# Substitutions in a minibinder against an HTH arsR-type domain-containing protein

The target is an HTH arsR-type domain-containing protein.

Target sequence: MPEKEKEDRMYELLADLCKMLSNPKRLEIIENLSGEEKSVSELVSEVGIRQANLSQHLAELRKRGLVETRKEGAKVYYRIANPKIVQACDLVREVLLERLSEKENLIKG

Starting binder sequence: SAEFSSDPNSPEAREARRRARRFINESLDRLERRLAASGEPLSPEELAEAKFREGFRAVAIFALREALQ

The two are predicted to dock like this:
């Protein structure tokens, strides 16, 4: 049925996005872009990896529509294409921090 | 989706967020049980990556299920 095929393709897309977002450096890039767009040099400084590695991560994110670019003269700026990605990252971070805090409280108690 | 409505303090938004958090926590609990049963040691970095991956997988599944209702 066409409905089942659409559902299967949607799960495949989601699986690819989840795999893409599981990388710690890509998550850090997304976090640094959550408030404003940034140039490659700003991201290199903030994420603390070599520019070649950063450019590879940005290319993977851009290919999947997770980030987009804006040119201003000779500079290229990156920004989050869909704010729902930031919301998802924030929710996962909140849950993980809450779980860590609960373990710390049990150790102290 | 209702969990990401324009009023983050509405009763509907709070309930959706609570459901999402519960779903994510249950997924992470299952992950931890699977890792414990496997006995394979993970470095701290590998463990952190596995937890982030499972958390995002859980959010994606939750959002899909809410949209299909």
């Amino acid at each position: 049925m066409p409905e089942k095929e659409k559902e299967d393709r949607m799960y495949e897309l989601l699986a690819d996005l989840c795999k893409m977002l599981s990388n710690p450096k890509r998550l850090e890039i997304i976090e640094n872009l959550s408030g404003e767009e940034k140039s490659v040099s700003e991201l290199v400084s903030e994420v603390g990896i070599r520019q070649a590695n950063l450019s590879q991560h940005l290319a993977e994110l851009r290919k999947r529509g997770l980030v987009e670019t804006r040119k201003e003269g000779a500079k290229v700026y990156y920004r989050i294409a869909n704010p729902k990605i930031v919301q998802a990252c924030d929710l996962v971070r909140e849950v993980l921090l809450e779980r860590l805090s609960e373990k710390e409280n049990l150790i102290k108690g | 989706s209702a969990e990401f409505s324009s009023d983050p303090n509405s009763p509907e938004a709070r309930e959706a967020r609570r459901r999402a958090r519960r779903f994510i926590n249950e997924s992470l609990d299952r992950l931890e049980r699977r890792l414990a049963a496997s006995g394979e040691p993970l470095s701290p970095e590998e463990l952190a990556e596995a937890k982030f991956r499972e958390g995002f997988r859980a959010v994606a599944i939750f959002a899909l299920r809410e949209a299909l209702q």

All structures and binding changes described here are computed predictions, not experimental observations.

## 1. A60G

Is the A60G mutant worth synthesizing if the goal is tighter binding?

Probably yes, since it is predicted to bind better. A60, in the binder's second helix, rests against target L14, which glycine hardly reaches. Binder F52 gains target V92, while binder F56 trades V92 for target A88. Glycine usually destabilizes a helix, but removing the methyl group may let these rings settle more favorably. This mutant becomes the best design so far.

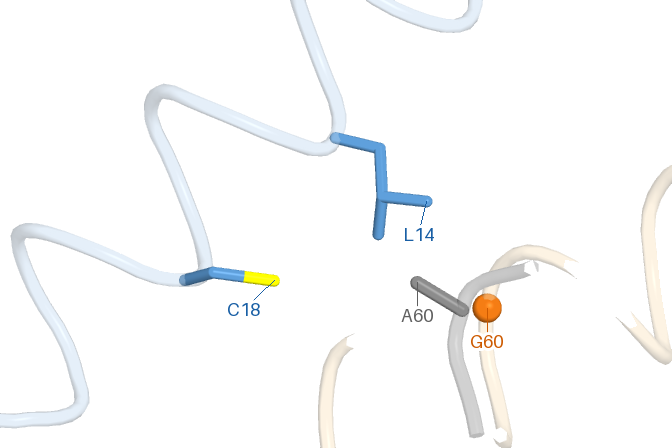
A60G near target L14 and C18, with the old side chain in gray, the new one in orange and target residues in blue. The close-ups each come from a single predicted structure, whose polar contacts are dashed; the text goes by what most predictions agree on, which may be fewer bonds.

## 2. F52I

How does F52I alter the way the binder recognizes the target?

Predicted recognition is essentially unchanged. In the second helix, binder F52 lies against target L27, C89, V92 and L96. Isoleucine keeps only L27 of these and adds target S22. Binder F56 picks up target V92, which may offset the loss. The substitution is not kept.

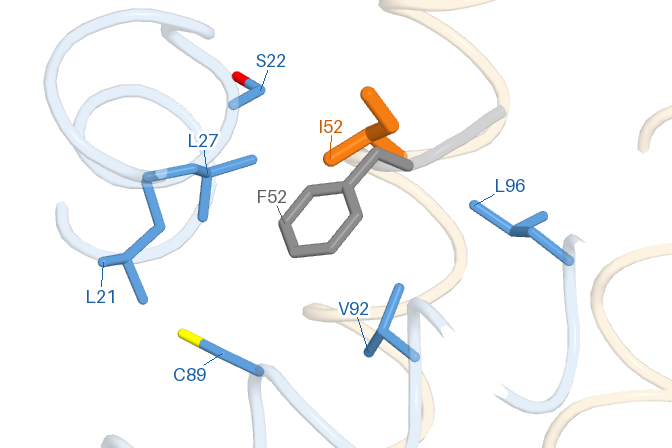
F52I among target L21, S22, L27, C89, V92 and L96.

## 3. G55L

Does G55L weaken or strengthen binding to the target?

It is predicted to weaken binding greatly. Binder G55, in the second helix, just grazes target V92. The leucine mutant cannot be placed reliably on the target, so its contacts are unknown. A plausible reading is that the helix passes too close here to admit a large side chain. Glycine stays.

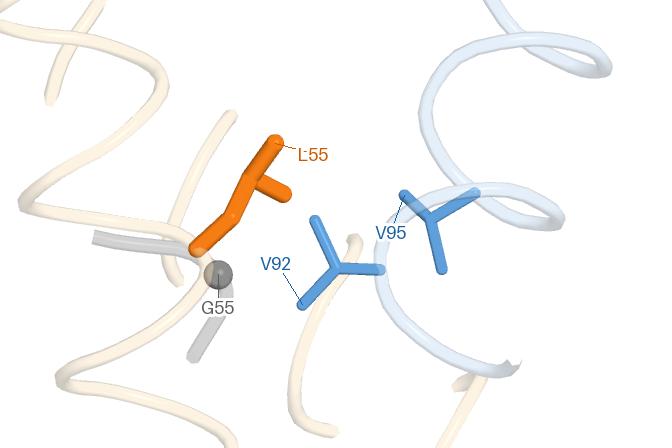
G55L with target V92 and V95.

## 4. R57F+L68Q

Could R57F+L68Q cost the binder some of its grip on the target?

No, the modelled grip tightens. In the second helix, binder R57 touches target C18, whereas phenylalanine covers both C18 and L14. Near the binder's C-terminus, L68 leans on target E7, which glutamine only brushes. Binder F56 also gains target I85, and binder I61 gains target Y11 and L14.

An aromatic ring probably suits this nonpolar patch better than a charge does, although neither substitution is tested alone. Both are carried forward.

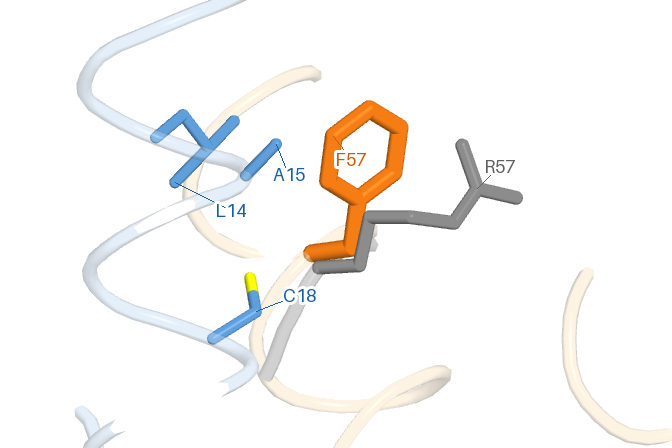
R57F beside target L14, A15 and C18.

## 5. F57M

If tighter binding is the aim, is F57M worth making?

Probably not, as predicted binding looks unchanged. Methionine preserves the contacts of binder F57 with target L14 and C18 and adds A15, while binder I61 loses target L14. A flexible hydrophobic chain seems to serve about as well as a ring. The best design so far keeps F57.

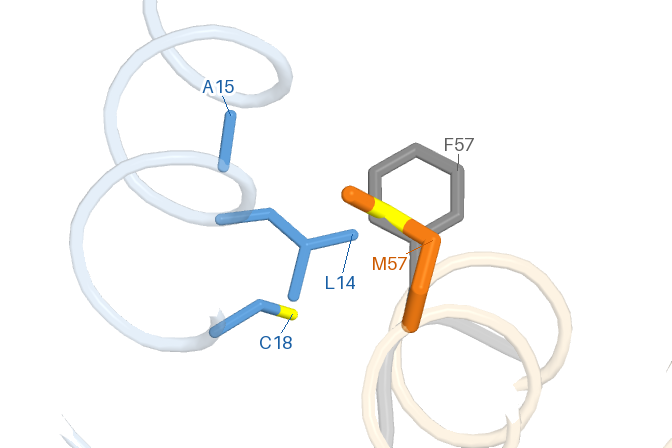
F57M beside target L14, A15 and C18.

## 6. E3L

What does E3L do to the binder's recognition of the target?

Recognition is predicted to improve. E3, in the binder's N-terminal loop, has no lasting target contact, and leucine only skims target L91. Neighboring binder F4 gains target K84, while binder F56 loses target I85. The loop may sit better without the glutamate, but these small shifts do not fully explain the gain. E3L joins the best design so far.

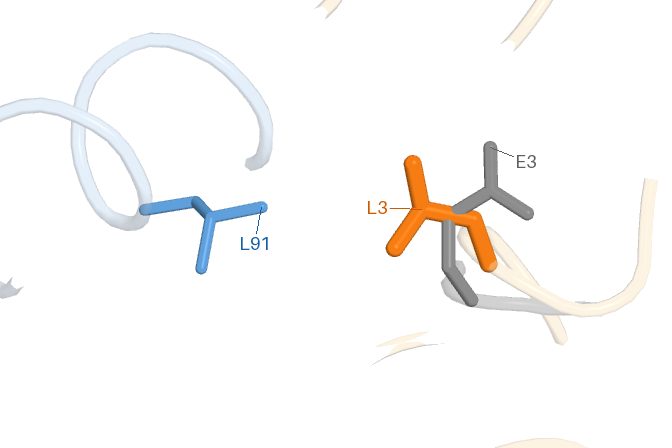
E3L near target L91.

## 7. F4S

Is binding stronger or weaker with F4S?

It is predicted to be weaker. Binder F4 reaches from the N-terminal loop onto target K84, Q87 and A88, while serine makes no persistent contact. Binder R17 also loses its salt bridge to target E94, although binder R53 gains a hydrogen bond to target S22. The ring probably anchors the loop in a way a small polar group cannot. F4 stays.

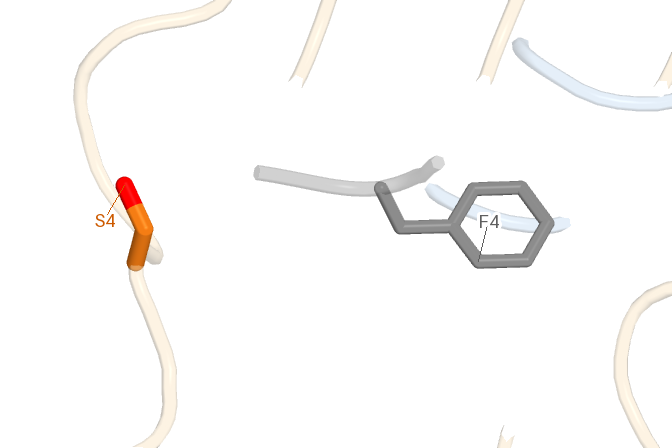
F4S, with the old binder overlaid on the new pose and no target residue close enough to draw.

## 8. F57M

With E3L now in place, could F57M loosen the binder's grip?

No, the computed grip stays as before. Methionine again adds target A15 to the L14 and C18 contacts of phenylalanine, and binder I61 again loses target L14. The altered loop appears to have little bearing on this exchange in the second helix, and F57 is retained.

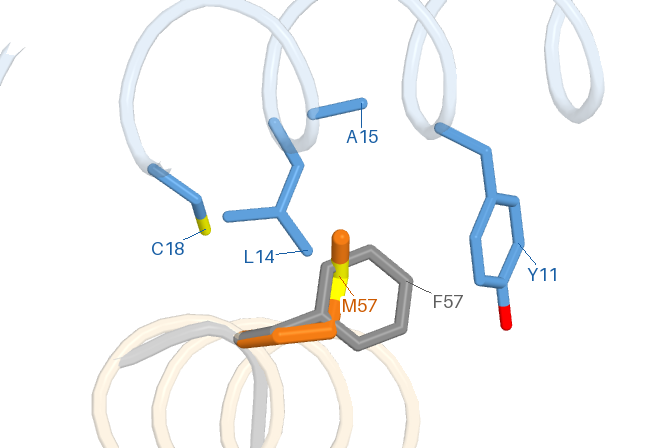
F57M with target Y11, L14, A15 and C18.

## 9. E32Q

Does E32Q merit synthesis as a route to tighter binding?

Probably not, because predicted binding barely moves. E32, in the binder's first helix, forms a salt bridge with target R99, which neutral glutamine scarcely touches. Binder D29 also pairs with that arginine, perhaps making a second acid dispensable. The substitution is set aside.

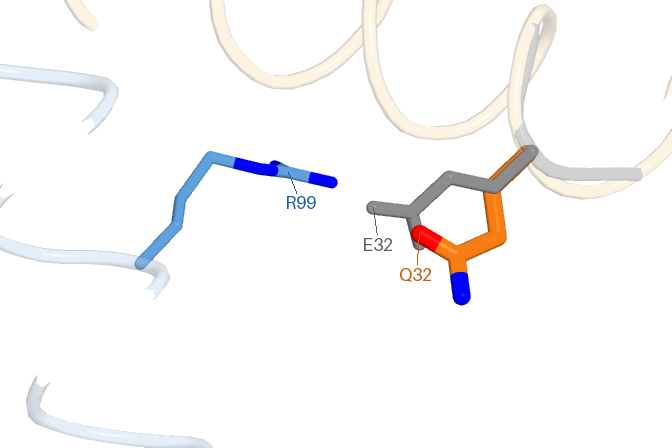
E32Q next to target R99.

## 10. V59L+G60W

How does V59L+G60W affect recognition of the target?

Predicted recognition worsens. In the second helix, binder V59 touches target A88, and leucine extends to L91 and V92 as well. Tryptophan presses on target L14, which glycine hardly reaches, and binder F56 swaps target C89 for V92.

The added bulk may keep the helix from seating well despite the new contacts. That fits the earlier preference for glycine over alanine at binder position 60, but neither substitution can be blamed alone. Both are dropped.

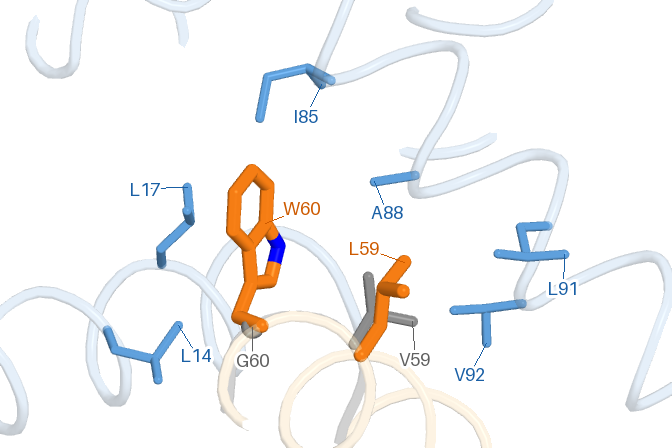
V59L+G60W among target L14, L17, I85, A88, L91 and V92.

## 11. F56M

Does F56M strengthen or weaken binding?

Neither: predicted binding holds steady. From the second helix, binder F56 spans target L14, L17, C18, L21, A88 and C89. Methionine gives up the leucines and adds target V92, while binder F52 loses target L21. The contacts do not explain why this costs so little, though methionine may adapt well to the nonpolar surface. F56 remains.

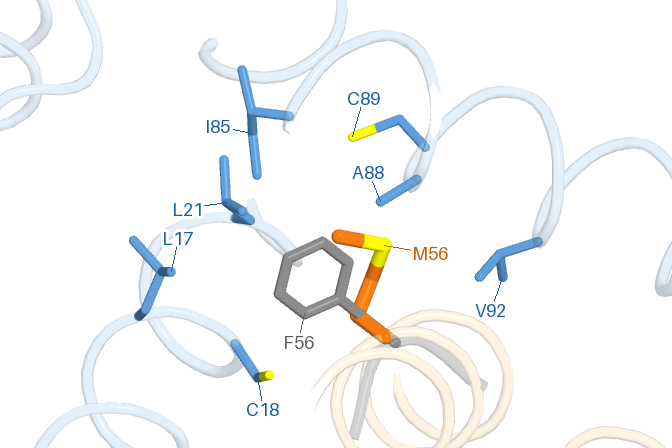
F56M among target L17, C18, L21, I85, A88, C89 and V92.

## 12. L64F

Might L64F reduce the binder's hold on the target?

No, the modelled hold is about the same. Late in the second helix, binder L64 touches target Y11, whereas phenylalanine meets target E7 and M10. Binder E49 also loses target S22. The larger residue seems to exchange one patch for another of similar value, and it is not adopted.

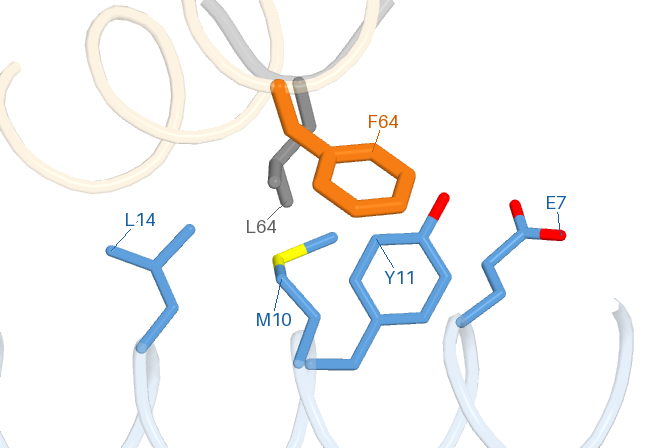
L64F near target E7, M10, Y11 and L14.

## 13. F4G

Is F4G worth synthesizing for tighter binding?

No, it is expected to bind worse. Glycine loses the contacts that binder F4 makes with target K84, Q87 and A88, and nothing else changes at the interface. Together with F4S, this suggests that losing the ring is itself costly. The best design so far keeps F4.

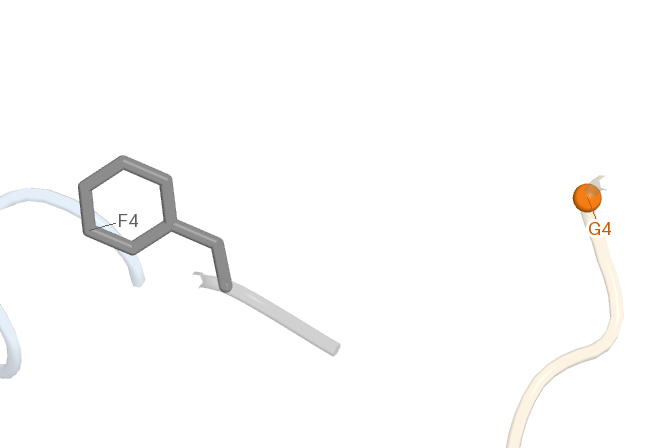
F4G, with the old binder superimposed on the new pose and no target residue near enough to show.

## 14. E49T

How does E49T change the way the target is recognized?

Computed recognition stays much the same. Early in the second helix, binder E49 lies against target S22 and P24, and the shorter threonine keeps only S22. Binder R53 gains target K19 and binder V59 gains target V92, possibly making up the difference. E49 is retained.

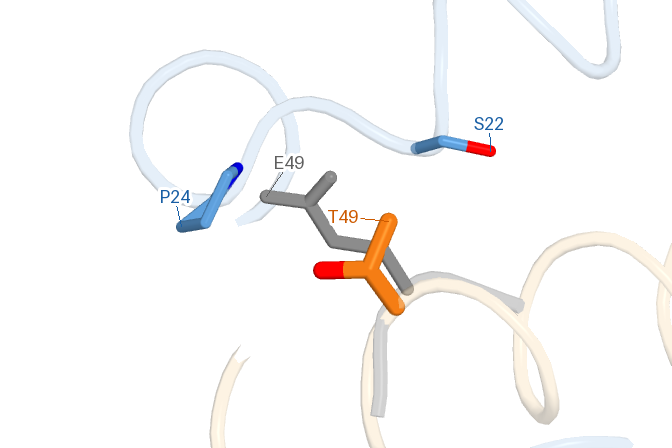
E49T beside target S22 and P24.

## 15. P41R+F56M

Does P41R+F56M make binding weaker or stronger?

Neither, according to the prediction. Binder position 41, in the loop between the helices, has no stable target contact as proline or arginine. Methionine at binder position 56 again exchanges target L14, L17 and L21 for V92. Binder R53 gains target K19, and binder R17 loses its salt bridge to target E94. Since F56M alone is also neutral, P41R seems to matter little. Neither is kept.

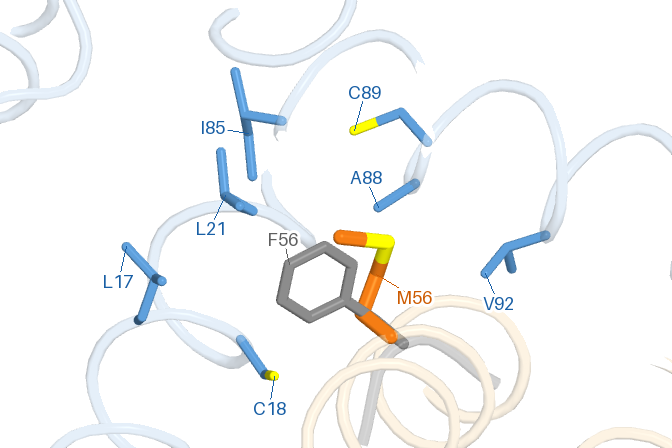
F56M with target L17, C18, L21, I85, A88, C89 and V92.

## 16. L3M

Could L3M take away some of the binder's grip?

No, the predicted grip is about as firm as before. At this loop position, leucine and methionine both merely graze target L91, so either nonpolar chain appears adequate. The salt bridge from binder R17 to target E94 again disappears without evident cost. L3 stays.

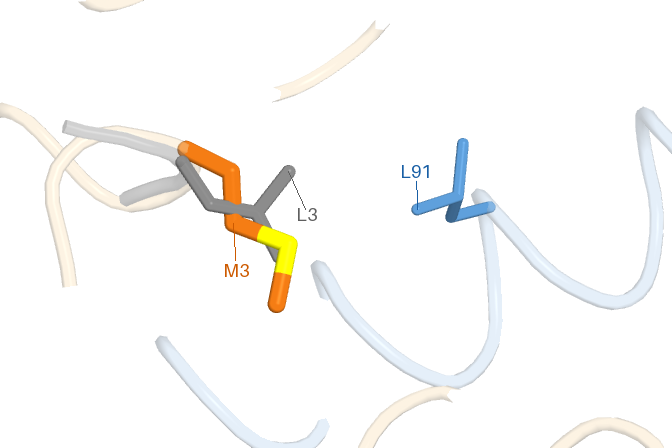
L3M near target L91.

## 17. F4S+I61L

Would F4S+I61L be worth making to obtain a tighter binder?

No, it is predicted to bind far worse. Serine again removes the binder loop's contacts with target K84, Q87 and A88. In the second helix, binder position 61 touches target Y11 and L14 as either isoleucine or leucine, and binder R53 gains target S22.

The drop exceeds that of F4S alone, hinting that leucine fits less well in this combination, but the contacts do not show why. Neither substitution is carried forward.

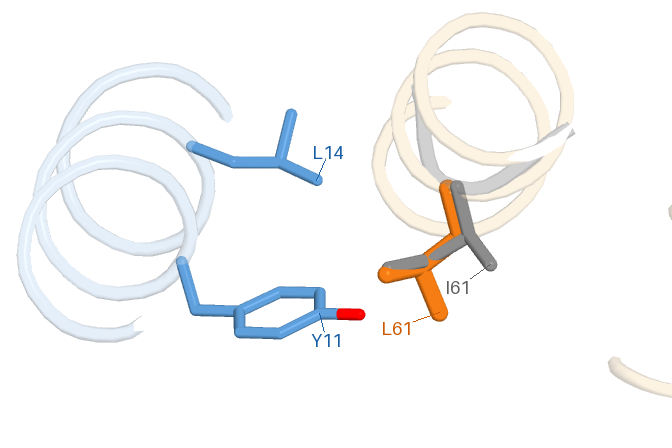
I61L beside target Y11 and L14.

## 18. R21A

What effect does R21A have on recognition of the target?

Predicted recognition is about the same. In the first helix, binder R21 lies along target L91 and V95 and forms a salt bridge with target E94. Alanine retains only a faint touch on V95. The contacts do not explain this tolerance, although exposed salt bridges often contribute little. R21 is left in place.

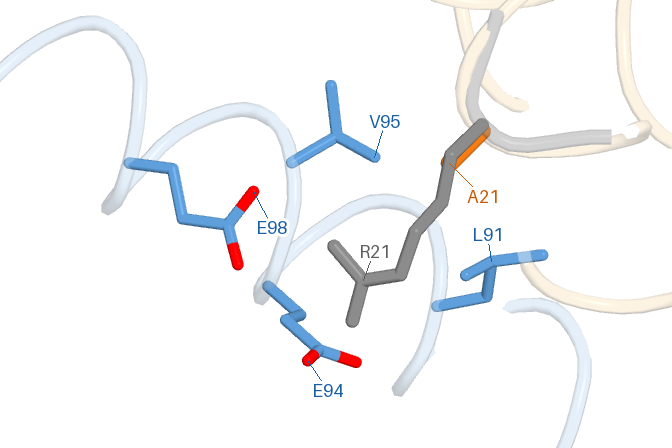
R21A with target L91, E94, V95 and E98.

## The best design and what the target wants

The best design overall is mutant 6, which carries E3L+R57F+A60G+L68Q and is predicted to bind far better than the start, with a confidently modelled interface.

Final binder sequence: SALFSSDPNSPEAREARRRARRFINESLDRLERRLAASGEPLSPEELAEAKFREGFFAVGIFALREAQQ

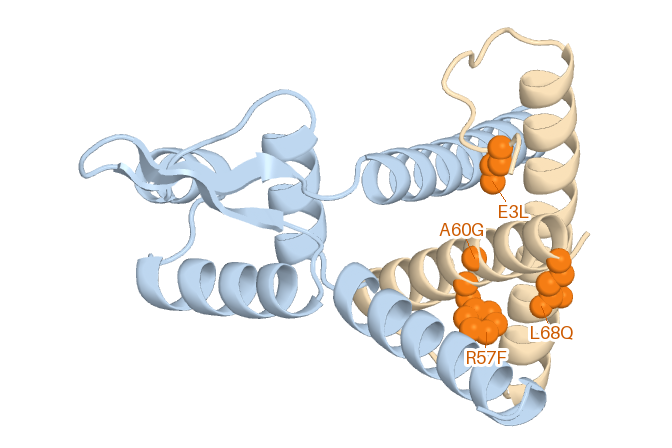
The whole final complex, with the target in pale blue, the binder in pale orange and the side chains that differ from the start as orange spheres.

The predictions favor a hydrophobic face on the binder's second helix. Binder F52 and F56 cover the surface around target L21 and C89, while binder F57 and I61 meet target L14, flanked by binder V59 and L64. Nonpolar character seems to count for more than aromaticity here, since the binder tolerates isoleucine at 52, methionine at 56 or 57, and phenylalanine at 64.

In the binder's N-terminal loop, the predictions favor phenylalanine at 4, against target K84, Q87 and A88, and leucine or methionine over glutamate at 3. The first helix lays nonpolar I24 and L28 against target L91, V95 and L96, and binder N25 and D29 make polar contacts with target R99, though none of these binder positions is varied. The salt bridges from binder R21 and E32 each appear dispensable.

Glycine is favored at binder positions 55 and 60, probably because the helix needs to lie close to the target. The changes to avoid, on these predictions, are a bulky residue at 55, enlarging 59 and 60 together, and shrinking binder F4, especially alongside I61L.